# Mutating a nanobody against acyl carrier protein

The target is acyl carrier protein from Nakaseomyces, possibly a single domain of it.

Target sequence: MFSRLVPRLATRALIPSTVIARPMLVTPMLMRQYSVKSKDEISQKLIEVVKNFVKGESSQNVTADSKFHKDLGLDSLDTVELIVSIEEEFDTEIPDDVADRLTSIRETIDYLASQKN

The site is largely helical and acidic, with D78, E81, E87, E88, E89 and D96 lying among hydrophobic F53, L77, V80 and V84. The binder is a nanobody, numbered sequentially, and all mutations are in its chain.

Starting nanobody, the first lead: QVQLVESGGGLVQPGGSLRLSCAASGSDISLSNNGWYRQAPGKQRELVAHIVSSRRIIYADSVKGRFTISRDNAKNTVYLQMNSLKPEDTAVYYCNERRFPRGPGGGYGGLAHESWGQGTQVTVSS

The two are predicted to dock like this:
Amino acid sequence: MFSRLVPRLATRALIPSTVIARPMLVTPMLMRQYSVKSKDEISQKLIEVVKNFVKGESSQNVTADSKFHKDLGLDSLDTVELIVSIEEEFDTEIPDDVADRLTSIRETIDYLASQKN
Amino acid sequence: QVQLVESGGGLVQPGGSLRLSCAASGSDISLSNNGWYRQAPGKQRELVAHIVSSRRIIYADSVKGRFTISRDNAKNTVYLQMNSLKPEDTAVYYCNERRFPRGPGGGYGGLAHESWGQGTQVTVSS
Repeated sequence: MFSRLVPRLATRALIPSTVIARPMLVTPMLMRQYSVKSKDEISQKLIEVVKNFVKGESSQNVTADSKFHKDLGLDSLDTVELIVSIEEEFDTEIPDDVADRLTSIRETIDYLASQKN
Repeated sequence: QVQLVESGGGLVQPGGSLRLSCAASGSDISLSNNGWYRQAPGKQRELVAHIVSSRRIIYADSVKGRFTISRDNAKNTVYLQMNSLKPEDTAVYYCNERRFPRGPGGGYGGLAHESWGQGTQVTVSS
């Protein structure tokens, strides 16, 4: 789909833009974008997603080490719904076998960070 | 206003099958979390099966491999196919809908809401 051009076809740019494909050129920019999603940024974003999910009584207990059931009071249905919300916020898919094992924010941060690169 | 109406309960022999139906009105089941709970006499209500966010399915360990939850979006109806029924499956079965309000961008904007049906009796006895 990202066909290139050399002056035709209208939309233009490049790409990878611009100057080339530089996958290579794109690589440095991707690395910078990727480092913007550092483990600290993943943690901050995930905590906010979970706070919005549990609003009310449990939101004061949301830290990077919070456990979904023990600390946040989520039952298994709530936890699966939370995982779906996380997938949407991070634009990713968490395999079922991983989702079944995630029991805390820390584990989820570690998983999401391991999916970088 | 969400209304859930169960049907399909009854008396069946051990090893038999039943199919429960839950017709929903006031909500679109393709956008909701719908499922089944059950309550035996003297016990707390327990989760049996639930569809979460239209694609993930949870089953209680005691029913895995024997029960199947499904839905028909055109009829706005959720089903529970119960096979290889055992006396311990005897209970009142309740249809449930749990919704989490969503804000812009797909996040949540409030507390979950639940709706329940009135229940249908399933009795497994020889």

Every structure and binding outcome here is computed, not measured.

## I58Q/Y108K

How does I58Q/Y108K change affinity?

Prediction: Affinity falls sharply. In the current lead, CDR2's I58 rests on target L77 and V80, while CDR3's Y108 lies against target F53, E81 and S85 and hydrogen-bonds to E81. The candidate has no reliable pose. Flexible polar side chains probably replace these packing surfaces poorly.

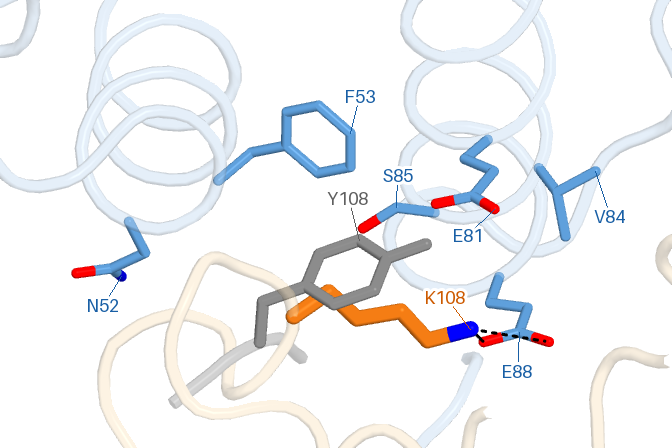
Y108K near target F53, E81 and S85, with the old side chain gray, the new one orange and target residues blue. Throughout, dashed lines are the polar contacts of just the one model drawn; the discussion ignores those that don't recur across predictions.

## R55S/Y108H

Is R55S/Y108H an upgrade or a downgrade for binding?

Prediction: A downgrade. Serine cannot keep the salt bridge from CDR2's R55 to target E87, and histidine offers a smaller, more polar ring than Y108. Either could matter, but the pose is too uncertain to tell.

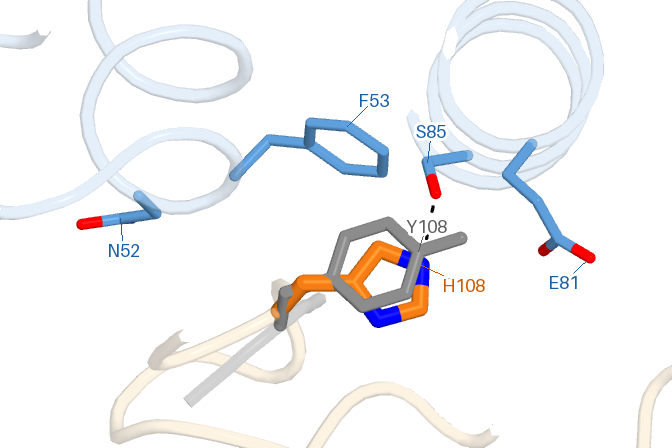
Y108H with target N52, F53, E81 and S85.

## H50K/R56Y

What does H50K/R56Y do to the strength of the complex?

Prediction: It weakens it greatly. In CDR2, H50 touches target L77, while R56 packs against target V80, pairs with E87 and D96, and hydrogen-bonds to the I94 backbone. No dependable pose emerges. Tyrosine cannot form those salt bridges, and lysine may suit the leucine poorly.

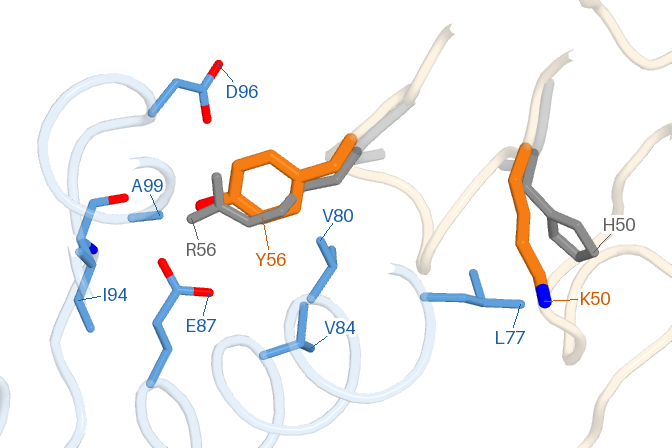
R56Y and H50K laid onto the earlier pose, with target L77, V80, E87 and D96.

## R55H/G106D

Does R55H/G106D do anything to binding?

Prediction: Yes, it weakens it. H55 loses the salt bridge to target E87. CDR3's G106 only grazes target E88, and aspartate, possibly repelled there, finds no lasting contact. The pose shifts, with binder R98 trading target D75 for E81.

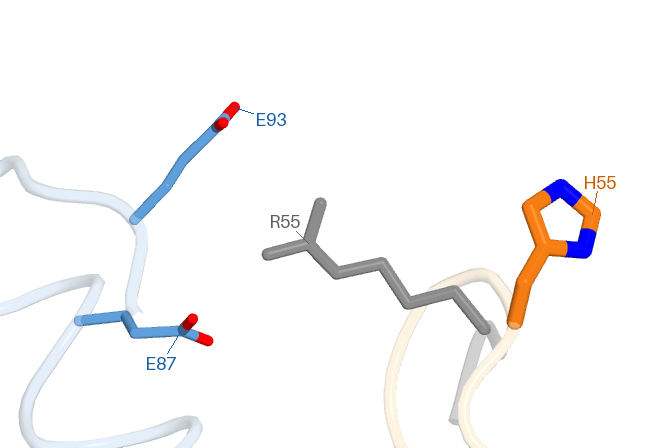
R55H with target E87 and E93.

## R55H/F100K

How does R55H/F100K affect the bound state?

Prediction: It is destabilised. The pose again shifts, and H55 merely brushes target E87. CDR3's F100 packs against target F53 and E81, whereas K100 has no stable partner. Positive charge alone seems insufficient on this acidic surface.

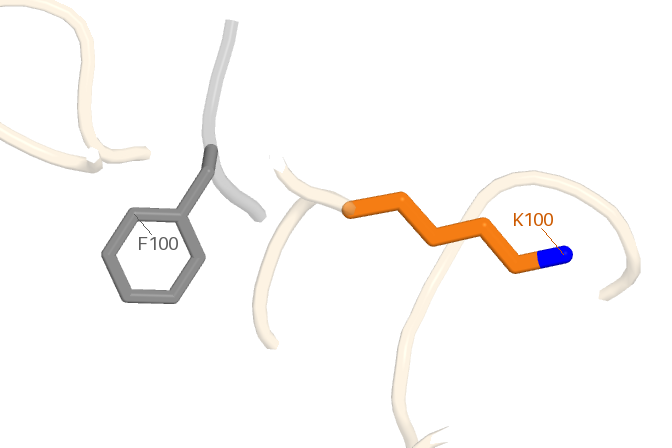
F100K with the old binder laid onto the new pose and no target residue close enough to draw.

## R56M/R98E/Y108H

Is R56M/R98E/Y108H a weaker or stronger partner?

Prediction: Much weaker, it appears, with no trustworthy pose. CDR3's R98 leans on target L77 and pairs with D75 and D78, which would probably repel glutamate. The candidate also gives up the charge of R56 and the larger ring of Y108.

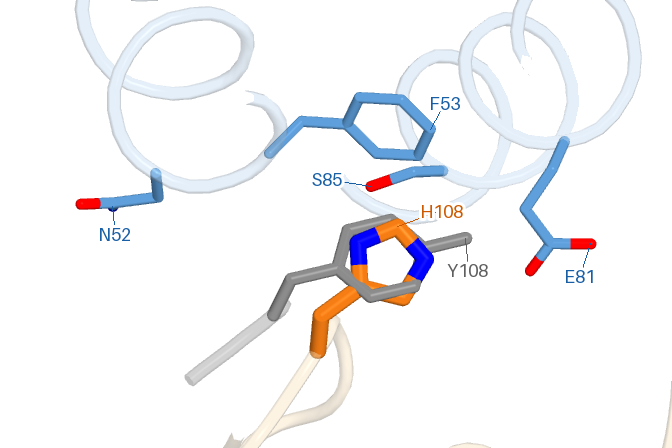
Y108H laid onto the earlier pose, with target F53, E81 and S85.

## F100L/Y108H

What happens to affinity with F100L/Y108H?

Prediction: It falls. Both original rings lie against target F53 and E81, and leucine and histidine may cover that patch less well. Without a reliable pose, this remains a guess.

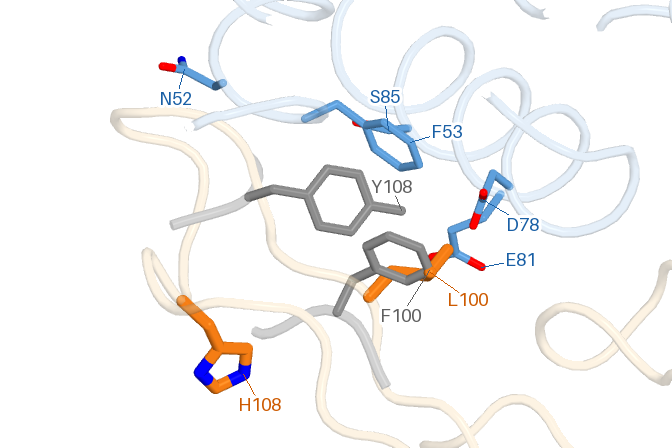
Y108H and F100L laid onto the earlier pose, with target F53, E81 and S85.

## S54E/G103T/Y108F

For binding, is S54E/G103T/Y108F an upgrade or a downgrade?

Prediction: An upgrade, and it becomes the current lead. In CDR3, T103 hydrogen-bonds to target E89, where glycine had no steady contact. F108 gives up tyrosine's hydrogen bonds to target E81 but keeps F53 and S85, adding V84 and a backbone hydrogen bond to S85. CDR2's position 54 stays unengaged.

Binder V52 and R56 also reach target V84, although V52 leaves L77, binder S53 loses its bond to E81, and R98 releases D75. Better burial of V84 may help, but no mutation is tested alone.

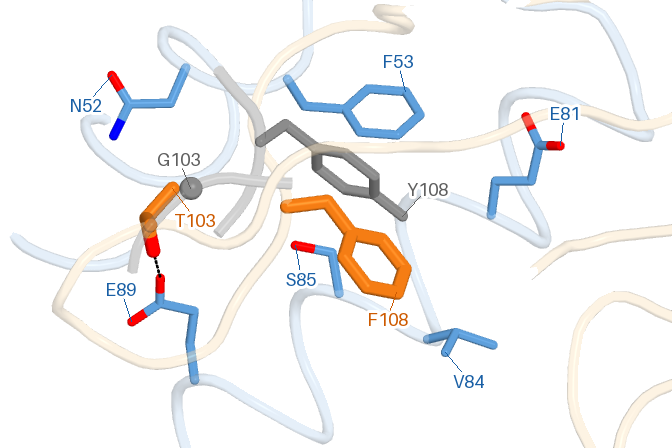
Y108F and G103T with target F53, V84, S85 and E89.

## G106K/G109M/A112E

What does G106K/G109M/A112E do to the complex's strength?

Prediction: Nothing notable, so the current lead stays. All these CDR3 positions start with only glancing contacts. K106 makes a backbone hydrogen bond to target N52, M109 packs against N52 and makes one to target K55, and E112 engages nothing. Binder T103 loses target E89, perhaps offsetting the gains.

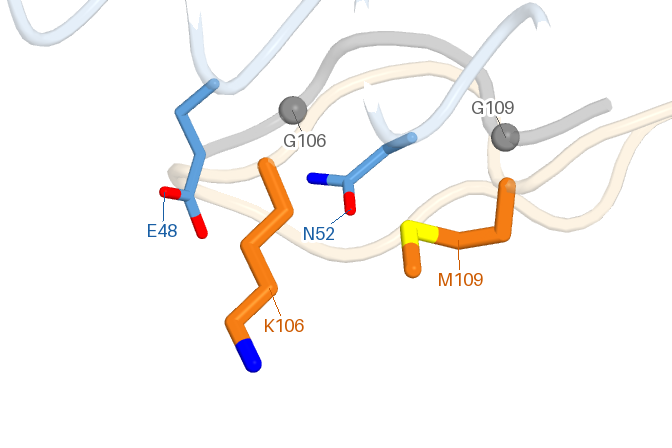
G106K and G109M near target E48 and N52, with the old binder laid onto the new pose.

## F100H/G110P

Does F100H/G110P alter binding at all?

Prediction: Yes, it strengthens it, and this becomes the current lead. H100 keeps a ring against target F53 and E81 while adding a hydrogen bond to E81, which suits a partly aromatic, partly acidic patch. P110 exchanges glycine's backbone bond with target N52 for packing on K55, and may stiffen CDR3. Either mutation could be responsible.

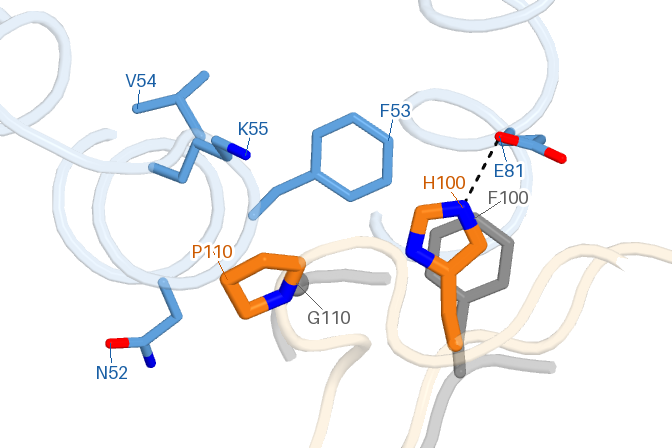
F100H and G110P with target N52, F53, K55 and E81.

## S53T/P101Y

What is the impact of S53T/P101Y on the bound state?

Prediction: It is stabilised, and the candidate takes over as the current lead. CDR2's T53 touches target V84 as serine does, CDR3's position 101 remains unengaged, and binder R55 gains a hydrogen bond to the target's I94 backbone. Threonine's extra methyl may fit the valine better, though the contacts explain little.

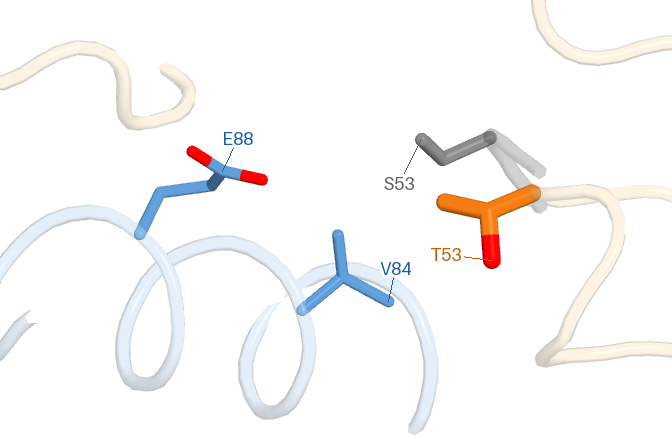
S53T with target V84 and E88.

## R55Y/F108Y/G109P

Does R55Y/F108Y/G109P make a weaker or stronger partner?

Prediction: Far weaker, it appears. Y55 loses arginine's hold on target E87, E93 and I94. Y108 no longer packs on V84, and P109 only skims N52. Binder H100 leaves target F53 and T103 leaves E89, although R102 gains E88. Tyrosine at 108 supports a pose in the starting design, so losing R55 seems the likelier cause.

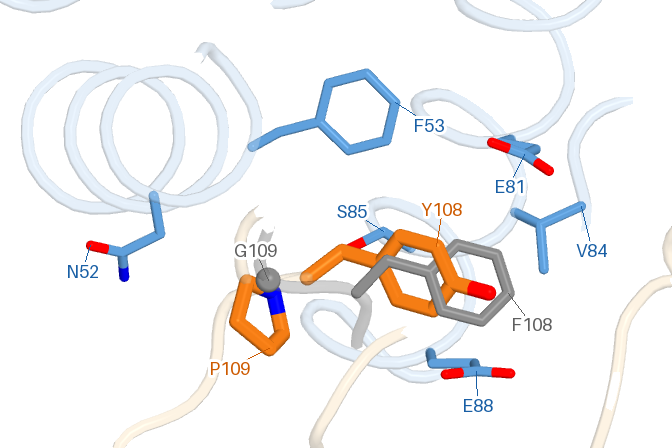
F108Y and G109P with target N52, F53, V84 and S85.

## V52L/R56N/R98K

How does affinity respond to V52L/R56N/R98K?

Prediction: It drops steeply. CDR2's L52 keeps valine's contacts with target V80, E81 and V84. N56, however, retains only V84, losing V80, E87, D96 and I94, while K98 keeps L77 and E81 but loses D78. Arginine's reach and broad charged tip probably matter at both positions.

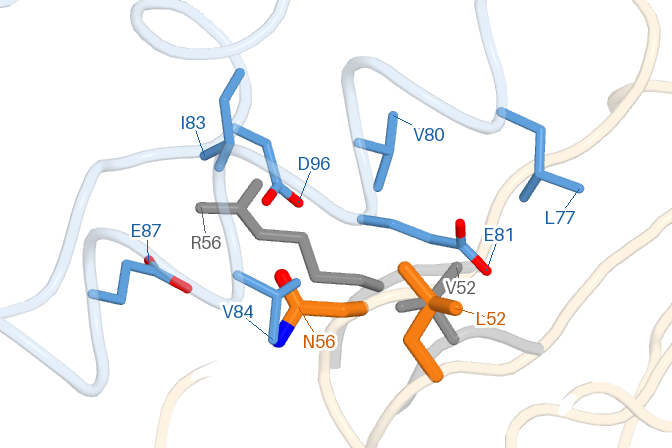
R56N and V52L with target V80, V84, E87 and D96.

## T53V/R98Y/G105L

Is T53V/R98Y/G105L a binding upgrade or downgrade?

Prediction: A large downgrade. V53 loses target V84. Y98 packs against and hydrogen-bonds to target R4 and E81, abandoning L77 and the salt bridges to D78 and E81. CDR3's L105 packs on E89, which glycine only grazes. The pose shifts, and binder N33, H100 and P110 lose contacts, suggesting that R98 helps position the nanobody.

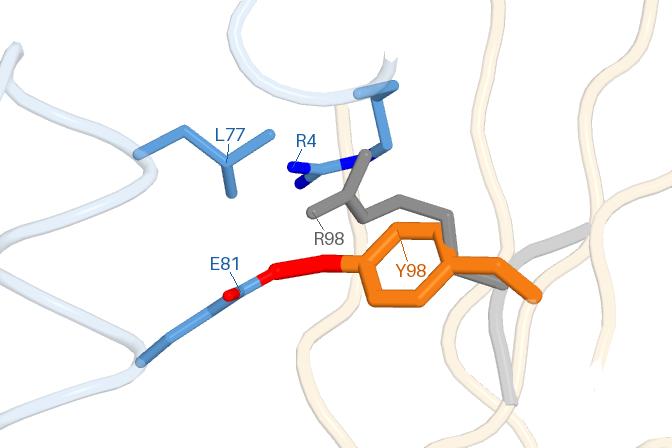
R98Y with target R4, L77 and E81, the old binder laid onto the new pose.

## R56A/I58A/R98K

What does R56A/I58A/R98K do to the strength of the complex?

Prediction: It weakens it. A56 loses the polar network and scarcely reaches target V80 and V84, A58 leaves L77, and K98 forms no salt bridge. Binder H50 gains a hydrogen bond to target E81, but H100 leaves F53. The shortened side chains probably leave the hydrophobic patch poorly covered.

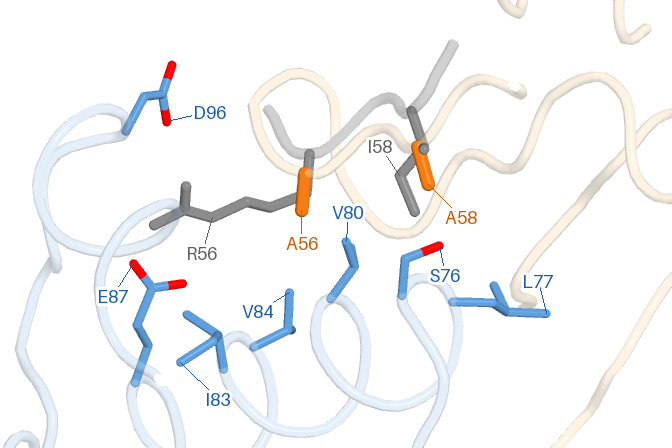
R56A and I58A with target L77, V80, E87 and D96.

## What the target wants

The best design carries S53T/S54E/F100H/P101Y/G103T/Y108F/G110P. It is predicted to bind far better than the start, with a confidently modelled interface.

Its sequence: QVQLVESGGGLVQPGGSLRLSCAASGSDISLSNNGWYRQAPGKQRELVAHIVTERRIIYADSVKGRFTISRDNAKNTVYLQMNSLKPEDTAVYYCNERRHYRTPGGGFGPLAHESWGQGTQVTVSS

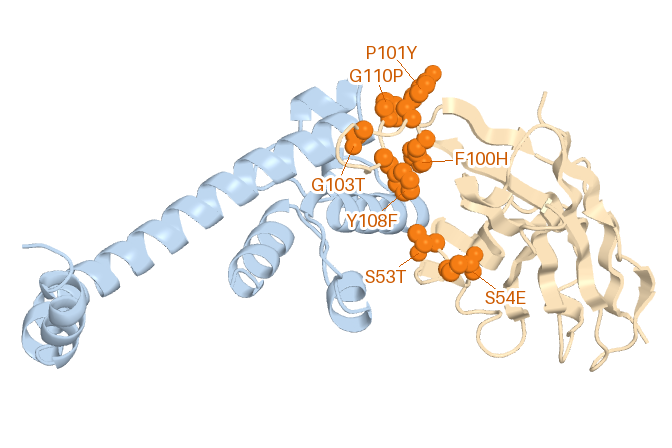
The whole complex, with the target pale blue, the binder pale orange and side chains that differ from the start as orange spheres.

The predictions favor arginine at binder positions 55, 56 and 98, facing target E87, D96, D78 and E81. Every candidate replacing one fares worse, though always alongside other mutations. Binder H50, V52, T53 and I58 supply packing over target L77, V80 and V84.

Beside target F53, they favor rings: phenylalanine at 108, which also reaches V84, and histidine at 100, which joins CDR1's N33 in hydrogen-bonding to target E81. At the edges, a small hydroxyl side chain at 103 meets target E89 and proline at 110 meets K55.

The predictions argue against lysine or histidine at 108, lysine or leucine at 100, a polar or tiny residue at 58, and treating lysine as a stand-in for R98.